# An antibody Fv against a DUF2835 protein, edit by edit

The starting design was an antibody Fv modelled against a DUF2835 family protein from Oceanospirillales, or possibly one domain of it. Its heavy chain lay against the target's strands, and its light chain covered a neighbouring patch of helix and loop.

Target sequence: MEDRSNSIIVDILISAEDYLQHYQGSVSQVSALARDGRRVRFPSRILQPFVSKEGIHGTFAIQFDEHHKFAGIEKIS

Starting design: VH: EVHLQQSGPELVKPGASVKMSCKTSGYTLYGLNIHWMKQSHGKSLEWIGGIHLGVGITTYNQKFKVRATLTVGRSSSTAYMDLRSLTSEDSAVYYCVRIYITPDGIFYVWGAGTTVTVSS VL: DIVLTQSPGSLTVSLGQRATISCRASESVSFLGLSKLHWYQQKPGQSPKLLIYRASNLAFGIPARFNGSGSGTDFALTINPVEADDVATYFCQQTESTPVTFGGGTKLEIK

Co-folded model of the target and the binder:
Amino acid sequence: MEDRSNSIIVDILISAEDYLQHYQGSVSQVSALARDGRRVRFPSRILQPFVSKEGIHGTFAIQFDEHHKFAGIEKIS
Amino acid sequence: EVHLQQSGPELVKPGASVKMSCKTSGYTLYGLNIHWMKQSHGKSLEWIGGIHLGVGITTYNQKFKVRATLTVGRSSSTAYMDLRSLTSEDSAVYYCVRIYITPDGIFYVWGAGTTVTVSS
Amino acid sequence: DIVLTQSPGSLTVSLGQRATISCRASESVSFLGLSKLHWYQQKPGQSPKLLIYRASNLAFGIPARFNGSGSGTDFALTINPVEADDVATYFCQQTESTPVTFGGGTKLEIK
Repeated sequence: MEDRSNSIIVDILISAEDYLQHYQGSVSQVSALARDGRRVRFPSRILQPFVSKEGIHGTFAIQFDEHHKFAGIEKIS
Repeated sequence: EVHLQQSGPELVKPGASVKMSCKTSGYTLYGLNIHWMKQSHGKSLEWIGGIHLGVGITTYNQKFKVRATLTVGRSSSTAYMDLRSLTSEDSAVYYCVRIYITPDGIFYVWGAGTTVTVSS
Repeated sequence: DIVLTQSPGSLTVSLGQRATISCRASESVSFLGLSKLHWYQQKPGQSPKLLIYRASNLAFGIPARFNGSGSGTDFALTINPVEADDVATYFCQQTESTPVTFGGGTKLEIK
């Protein structure tokens, strides 16, 4: 499997205020539209390392394993 | 196990360009971002930018964006950095770094560095 | 850009003593209890090695005599006891804001 075929690219824009109000919970989910048109849902805690005083905004690569389970996320930009 | 192999040292004249490489070995599902750091002799590190090996999306420190270009060789799993219009201030060791960030930790793999010497 | 100011620029200590290196950020690198301030060790001729991430967490394989503390704008790396293997230059790094920036470094020597 090529690395490119396993990555889904999403653009995320969540303000600091929205993060505080909606995304700090242990069961909170993020729904994002990928650049290829697929909709992806994942736990918001995956984005926690990327939260700043400016919120969460950037382009992320989401990886899935061979069983189509979430394997990782990386902030690209 | 992931390793980064950087190209050898470069000695160039002012005004020249240099293109250096960072080849990754080993397969991984993540850690596809390659970042470049500059370290002048006896000084600290500066972040130049990053590129995603899989999709080629780049991010630049605006300080370097005019003179630095990051690219990938898709079939060779190699990141490249092209530095243009070199001056003596560009003499430094340039590191590539593979970074993976999770809620539970940060994982870094550093290359050994490419030394660039700009002399007249 | 967030400027990181390290002090002292160099430090000489005896084996077995405590060494403390400070890092001050020009603006806060902490948000929601997460301090994106990291410490690296660099020995001559080598690439940097991560010691402490997110202010106070020991990186894998790093001995417990390295300790990080601080929040907001003021951070410290403490080495206690100092051993001969600790001769190196130490850098702080922030990843809260782009561009990522580093402190100027602190050279540790044994006397």

Binder residues carry H: for heavy or L: for light, and target residues have no prefix. Numbering runs sequentially along each chain rather than following an antibody scheme. All structures and changes in binding here were computed, and none were measured at the bench.

In CDR-H1, H:L32 and H:N33 made backbone hydrogen bonds to E74. In CDR-H2, H:H52 also bonded to E74, while H:V55, H:I57 and H:T59 rested against I9, I76 and S77, respectively. CDR-H3 reached the helix carrying P49 and F50. The light chain met Y19, L20 and the stretch from P49 to K53, where L:E27 formed a salt bridge.

Each mutant was built on and compared with the best design so far, called the parent.

## The I73–E74 strand and CDR-L1

The first mutant, H:L32R/L:L34V, was predicted to be deleterious. H:R32 kept the hydrogen bond to E74, as a bond made through the backbone can survive a change of side chain. In CDR-L1, leucine had touched P49, whereas the shorter valine found no lasting partner. That lost contact may have mattered, but the pair did not show which edit was responsible. The starting design remained the parent.

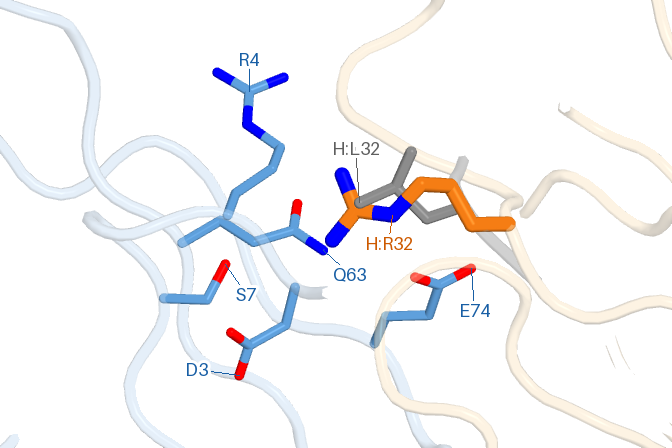
H:L32R near D3, R4, S7, Q63 and E74, with the old side chain in gray, the new one in orange and target residues in blue. These views use one predicted model apiece and draw its polar contacts as dashes; the text counts only contacts that most of the models share.

H:Y100F/L:S28G brought a predicted loss. The CDR-H3 tyrosine had grazed A71, G72 and I73, and without its hydroxyl it grazed only I73. L:G28 gained a backbone hydrogen bond to K53. CDR-H3 also shifted: H:I101 bonded backbone to backbone with I73, and H:P103 left P49 for F70. New hydrogen bonds were evidently not enough to make a better design.

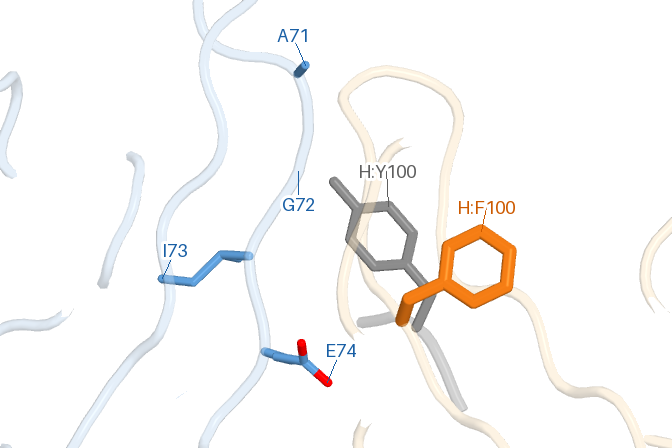
H:Y100F beside A71, G72, I73 and E74.

H:I101L/L:E27R was predicted to diminish binding. Leucine preserved the nonpolar contacts with P49 and F50 and added I73, while H:P103 again moved from P49 to F70. The light-chain edit reversed a charge, removing the salt bridge to K53 and leaving the arginine unengaged. Two positive side chains make poor neighbours, so this was a plausible cost, alongside the loop shift.

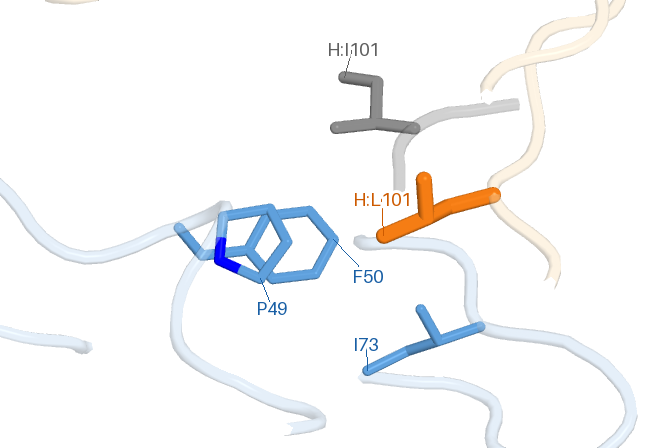
H:I101L with P49, F50 and I73.

For L:S28R/L:L32M, the prediction was a loss. L:S28 had brushed K53, but arginine made no consistent contact. The flexible L:M32 retained the leucine's contacts with Y19 and L20 and also reached Q24. Although both edits were in the light chain, H:P103 once more traded P49 for F70, suggesting that this CDR-H3 arrangement was a less favourable one.

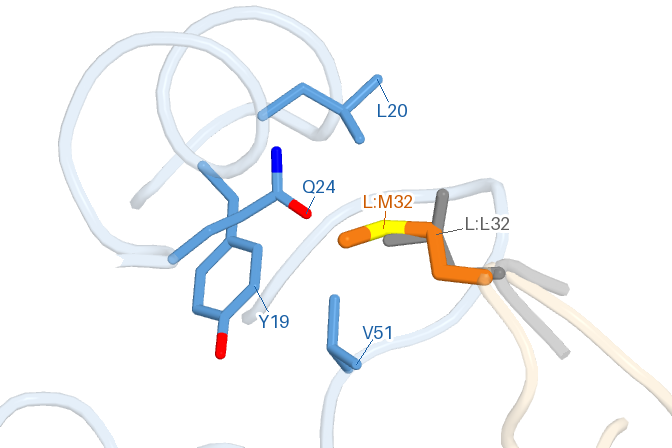
L:L32M among Y19, L20, Q24 and V51.

## The heavy chain around I76

H:N33M/H:T102I was predicted to boost binding. The asparagine in CDR-H1 had hydrogen-bonded to E74 and the backbone of K75. Methionine gave up those bonds and settled against I76, which CDR-H2 already touched. Position H:102 only skimmed P49, whether threonine or isoleucine. Better nonpolar cover for I76 was the most visible explanation, though the edits were not tested separately. This mutant became the parent.

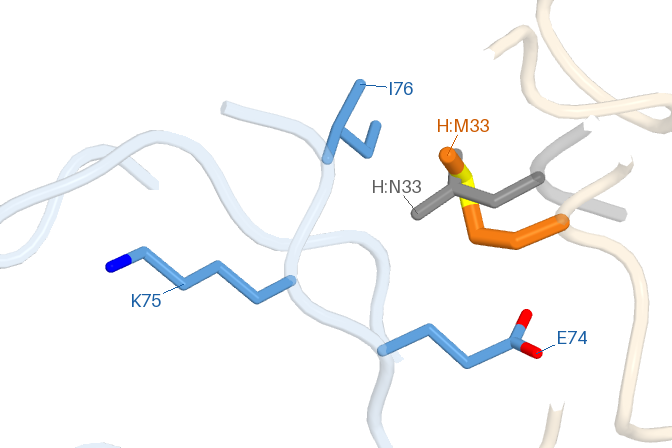
H:N33M next to E74, K75 and I76.

A predicted loss followed from H:L29E/L:S30A. The CDR-H1 leucine had leaned against D65, while glutamate left it and only grazed R4. Repulsion between the two acidic side chains could account for that. L:A30 came lightly into contact with K53, and L:L34 lost its hold on P49.

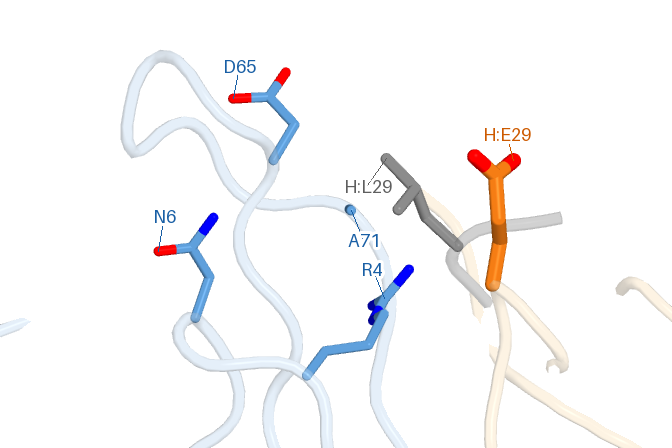
H:L29E with R4, N6, D65 and A71.

H:T59F/H:I99P was predicted to be strongly deleterious. Phenylalanine touched I76 and S77 just as threonine had, so its bulk brought no new partners. Proline removed a faint contact between H:99 and E74. Elsewhere, H:H52 lost A61, H:Y100 lost E74 and H:P103 lost P49. Either a large ring in CDR-H2 or proline's constraint on the CDR-H3 backbone could have unsettled the fit.

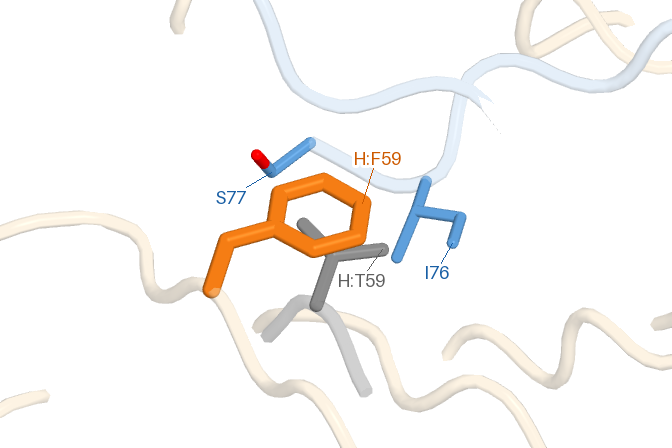
H:T59F against I76 and S77.

H:I57V/H:P103G also gave a large predicted loss. Valine, one carbon smaller than isoleucine, still reached I76 but no longer I9. Glycine lost the proline's contact with P49, and nearby H:I101 came away from both P49 and F50. Proline offers a nonpolar ring and a stiff backbone, and glycine offers neither, so CDR-H3 may have lost shape as well as surface.

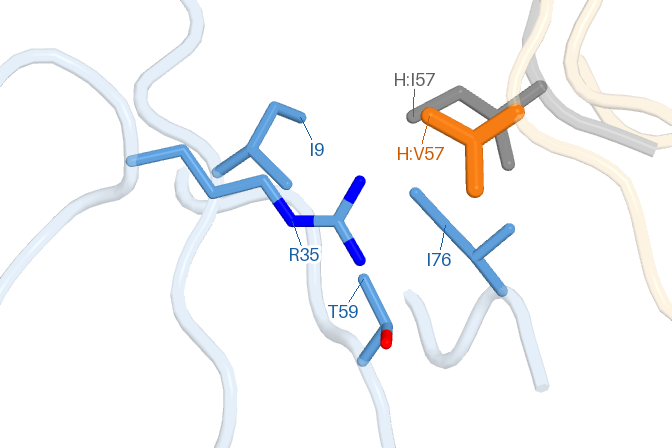
H:I57V near I9, R35, T59 and I76.

## Around E74 and the V51–K53 loop

H:Y100K/L:L34V was predicted to be neutral. The tyrosine had lain against E74, and lysine, despite its complementary charge, formed no stable contact. L:V34 lost P49 and just brushed Q48. H:M33 gained a backbone bond to E74 as H:G31 lost one. Both substitutions seemed tolerable here, unless their effects cancelled, which weakened the case against L:L34V in the first mutant. The parent was kept.

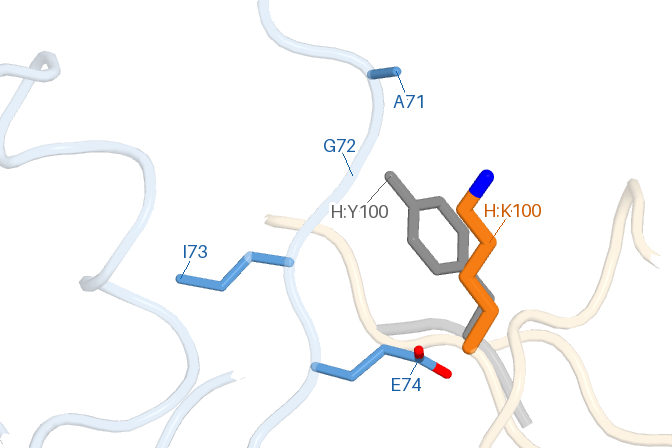
H:Y100K beside A71, G72, I73 and E74.

The model rated H:M33T/L:F31Q deleterious. Threonine hydrogen-bonded to E74 but gave up methionine's contact with I76. In CDR-L1, phenylalanine had covered V51, S52 and K53, and glutamine kept only the last two. L:L32 also lost Y19, and L:K36 lost its bond to the P49 backbone. Both edits replaced a nonpolar side chain with a polar one, and the added hydrogen bonds apparently did not compensate.

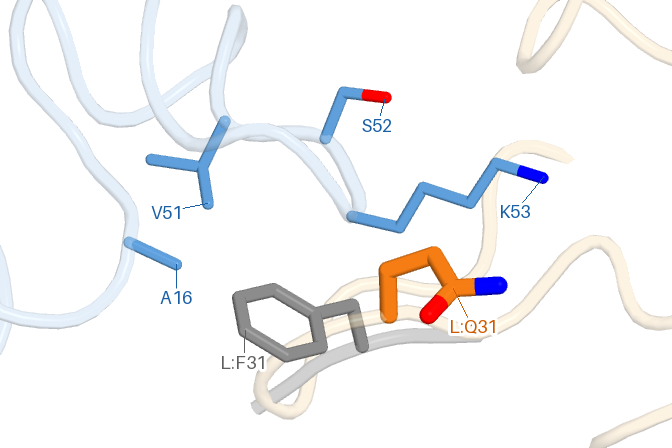
L:F31Q with A16, V51, S52 and K53.

H:H52M/H:V55N was predicted to diminish binding sharply. In the parent, histidine sat against A61 and I76 while hydrogen-bonding to E74, and valine touched I9. The mutant could not be placed reliably on the target, so its contacts were unknown. On chemical grounds, methionine could not replace the histidine's bond, and asparagine was a poor match for I9.

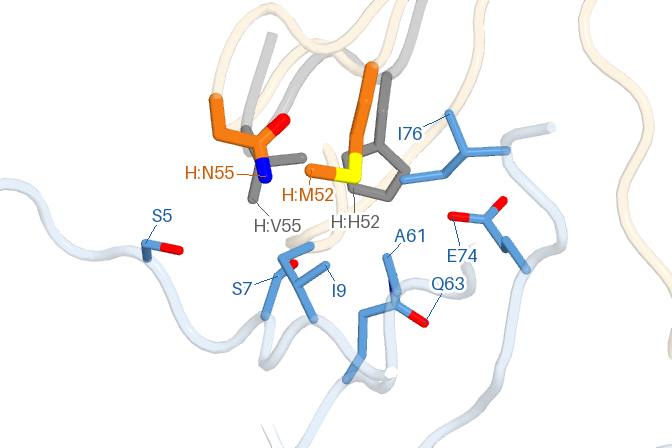
H:H52M/H:V55N, laid onto the parent's pose, with S5, S7, I9, A61, Q63, E74 and I76.

H:L32R/H:I106E produced a predicted gain. H:R32 kept the backbone bond to E74, and its neighbour H:M33 added one. Position H:106, in CDR-H3, had no persistent target contact before or after. These contacts explained little, and an indirect effect on loop shape was possible. Arginine had also appeared in the first mutant, with a different partner and parent, so it could not be credited alone. This became the new parent, carrying H:L32R/H:N33M/H:T102I/H:I106E.

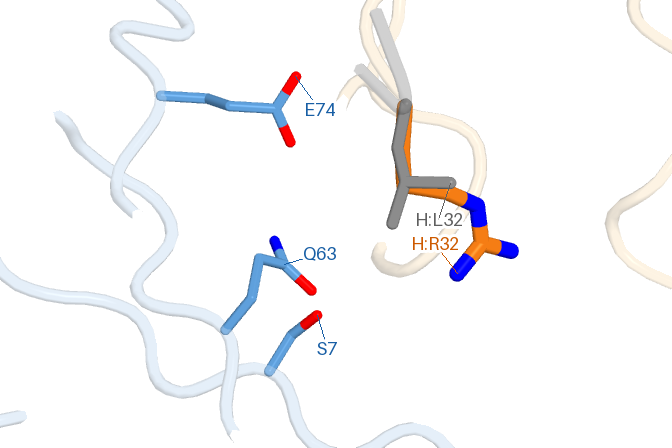
H:L32R near S7, Q63 and E74.

## CDR-L2 at P49 and CDR-H2 at I76

H:I102Y/L:R54Y was predicted to be deleterious. Tyrosine at H:102 only skimmed P49, as isoleucine had. In CDR-L2, L:R54 had rested against P49, but its replacement made only glancing contact, and H:I101 lost P49 too. Arginine's long side chain can serve as a packing surface, and the stiffer ring seemed to fit less well.

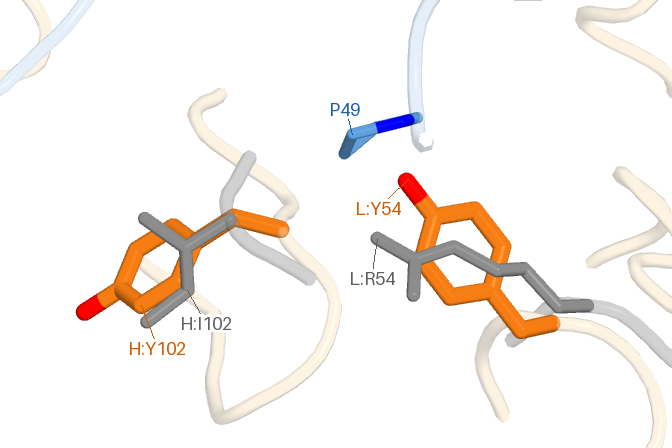
H:I102Y/L:R54Y around P49.

With L:L34I/L:R54E came a large predicted loss. Both positions had touched P49. Isoleucine met Q48 instead, and the shorter, oppositely charged glutamate had no regular partner. H:P103 picked up F70, while H:G31 lost its bond to E74 and H:H52 lost packing against A61 and E74. Releasing P49 at both positions may have disturbed the heavy chain's seating as well.

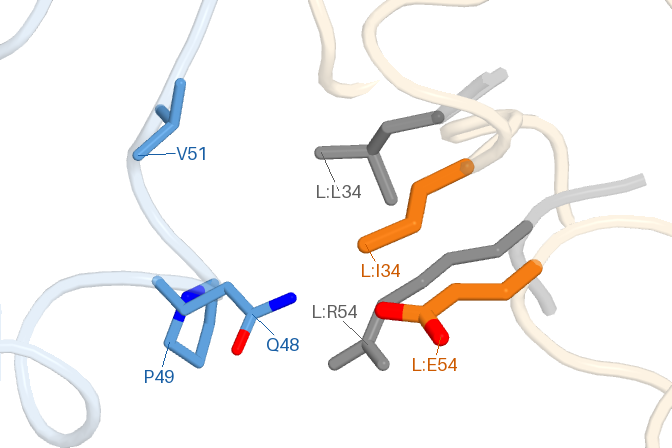
L:L34I/L:R54E with Q48, P49 and V51.

H:T59Y/L:R54Y was predicted to weaken binding severely. The parent's residues had contacted I76, S77 and P49, but the mutant yielded no dependable pose to compare. L:R54Y had accompanied a smaller loss when paired with H:I102Y, casting suspicion on H:T59Y. Together with the phenylalanine mutant, this suggested that aromatic rings suited H:59 poorly.

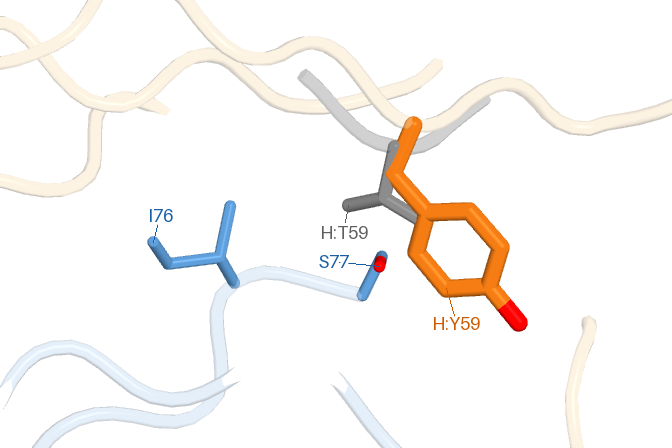
H:T59Y beside I76 and S77.

H:I57N/L:R54Y was another large predicted loss. Asparagine kept I76 but lost I9, as valine had, and it put a polar amide on a nonpolar patch. L:Y54 again only grazed P49. H:T59 lost S77, and H:D104 lost a salt bridge to R45. Both replacements at H:57 hinted that spanning I9 and I76 mattered, although neither was tested alone.

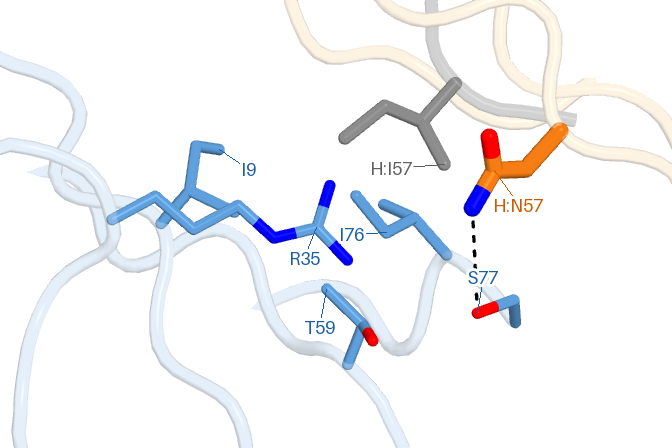
H:I57N near I9, R35, T59, I76 and S77.

## H:H52 between Q63 and E74

The prediction for H:H52M/L:R54Q was strongly deleterious. In this parent, histidine hydrogen-bonded to both Q63 and E74 while nestling against A61 and I76. Methionine kept those nonpolar neighbours and added I9, but made neither bond. L:Q54 lost P49. H:R32 found Q63 and H:R98 formed a salt bridge to E74, yet H:G31 and H:R32 lost their backbone bonds to E74. The replacement interactions did not appear to make up the difference.

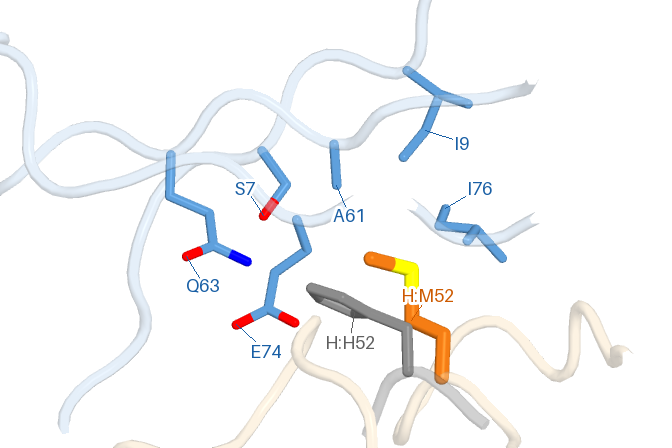
H:H52M among S7, I9, A61, Q63, E74 and I76.

H:R32Q/H:H52M was predicted to diminish binding greatly. Glutamine preserved the backbone bond to E74, while methionine retained A61 and I76 but again lacked the bonds to Q63 and E74. With little visible change at H:32, and a large loss in every mutant containing H:H52M, the missing histidine was the likeliest cause.

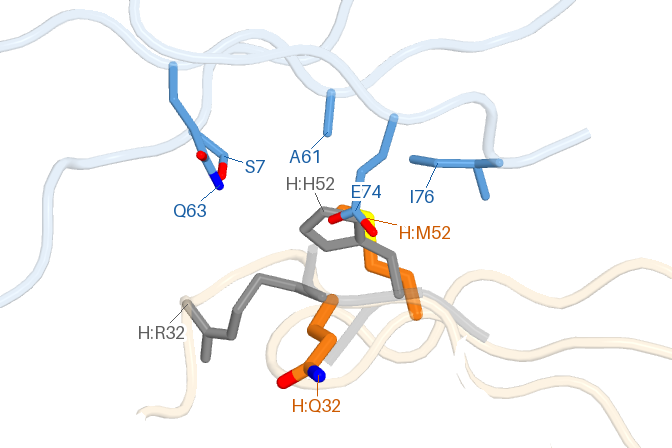
H:H52M/H:R32Q with S7, A61, Q63, E74 and I76.

## What the target wants from a binder

The best design overall carried H:L32R/H:N33M/H:T102I/H:I106E and an unchanged light chain. It had a confidently modelled interface and a large predicted gain over the start.

Final design: VH: EVHLQQSGPELVKPGASVKMSCKTSGYTLYGRMIHWMKQSHGKSLEWIGGIHLGVGITTYNQKFKVRATLTVGRSSSTAYMDLRSLTSEDSAVYYCVRIYIIPDGEFYVWGAGTTVTVSS VL: DIVLTQSPGSLTVSLGQRATISCRASESVSFLGLSKLHWYQQKPGQSPKLLIYRASNLAFGIPARFNGSGSGTDFALTINPVEADDVATYFCQQTESTPVTFGGGTKLEIK

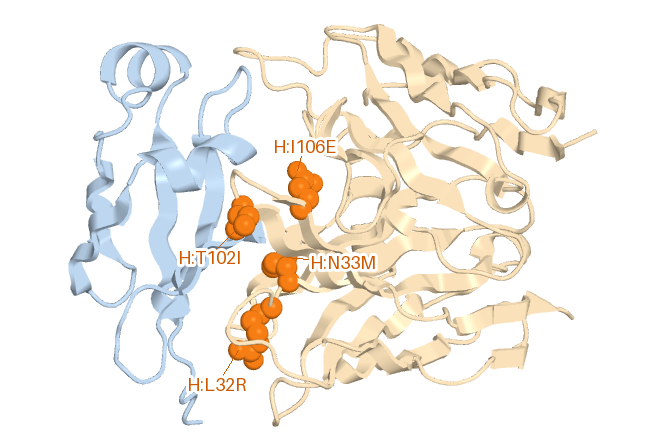
The final complex, with the target in pale blue, the binder in pale orange and the side chains that differ from the start as orange spheres.

Because edits came in pairs, the preferences at single positions are inferences. On the target's strands, the predictions favored polar partners for E74 and nonpolar cover for I9, A61 and I76. The CDR-H1 backbone from H:31 to H:33 bonded to E74, and histidine at H:52 served both needs. Methionine at H:33, valine at H:55, isoleucine at H:57 and a compact threonine at H:59 completed this patch. H:R32, H:I102 and H:E106 belonged to the favored combination, with no clear side-chain role at the interface.

On the helix and loop, the predictions favored surrounding P49 with H:I101, H:P103 and L:R54, while L:K36 bonded to the target backbone. L:L34 contributed too, but seemed more replaceable. The preferred design kept an aromatic L:F31 over V51 to K53, a nonpolar L:L32 against Y19 and L20, and acidic partners for the basic residues: L:E27 for K53 and H:D104 for R45.

The predictions disfavored mutants that replaced H:H52 or L:R54, shortened H:I57, put an aromatic ring at H:59 or placed like charges near K53 or D65. The same went for adding proline at H:99, removing it at H:103, or letting CDR-H3 drift from P49 toward F70, even when new hydrogen bonds came with the move.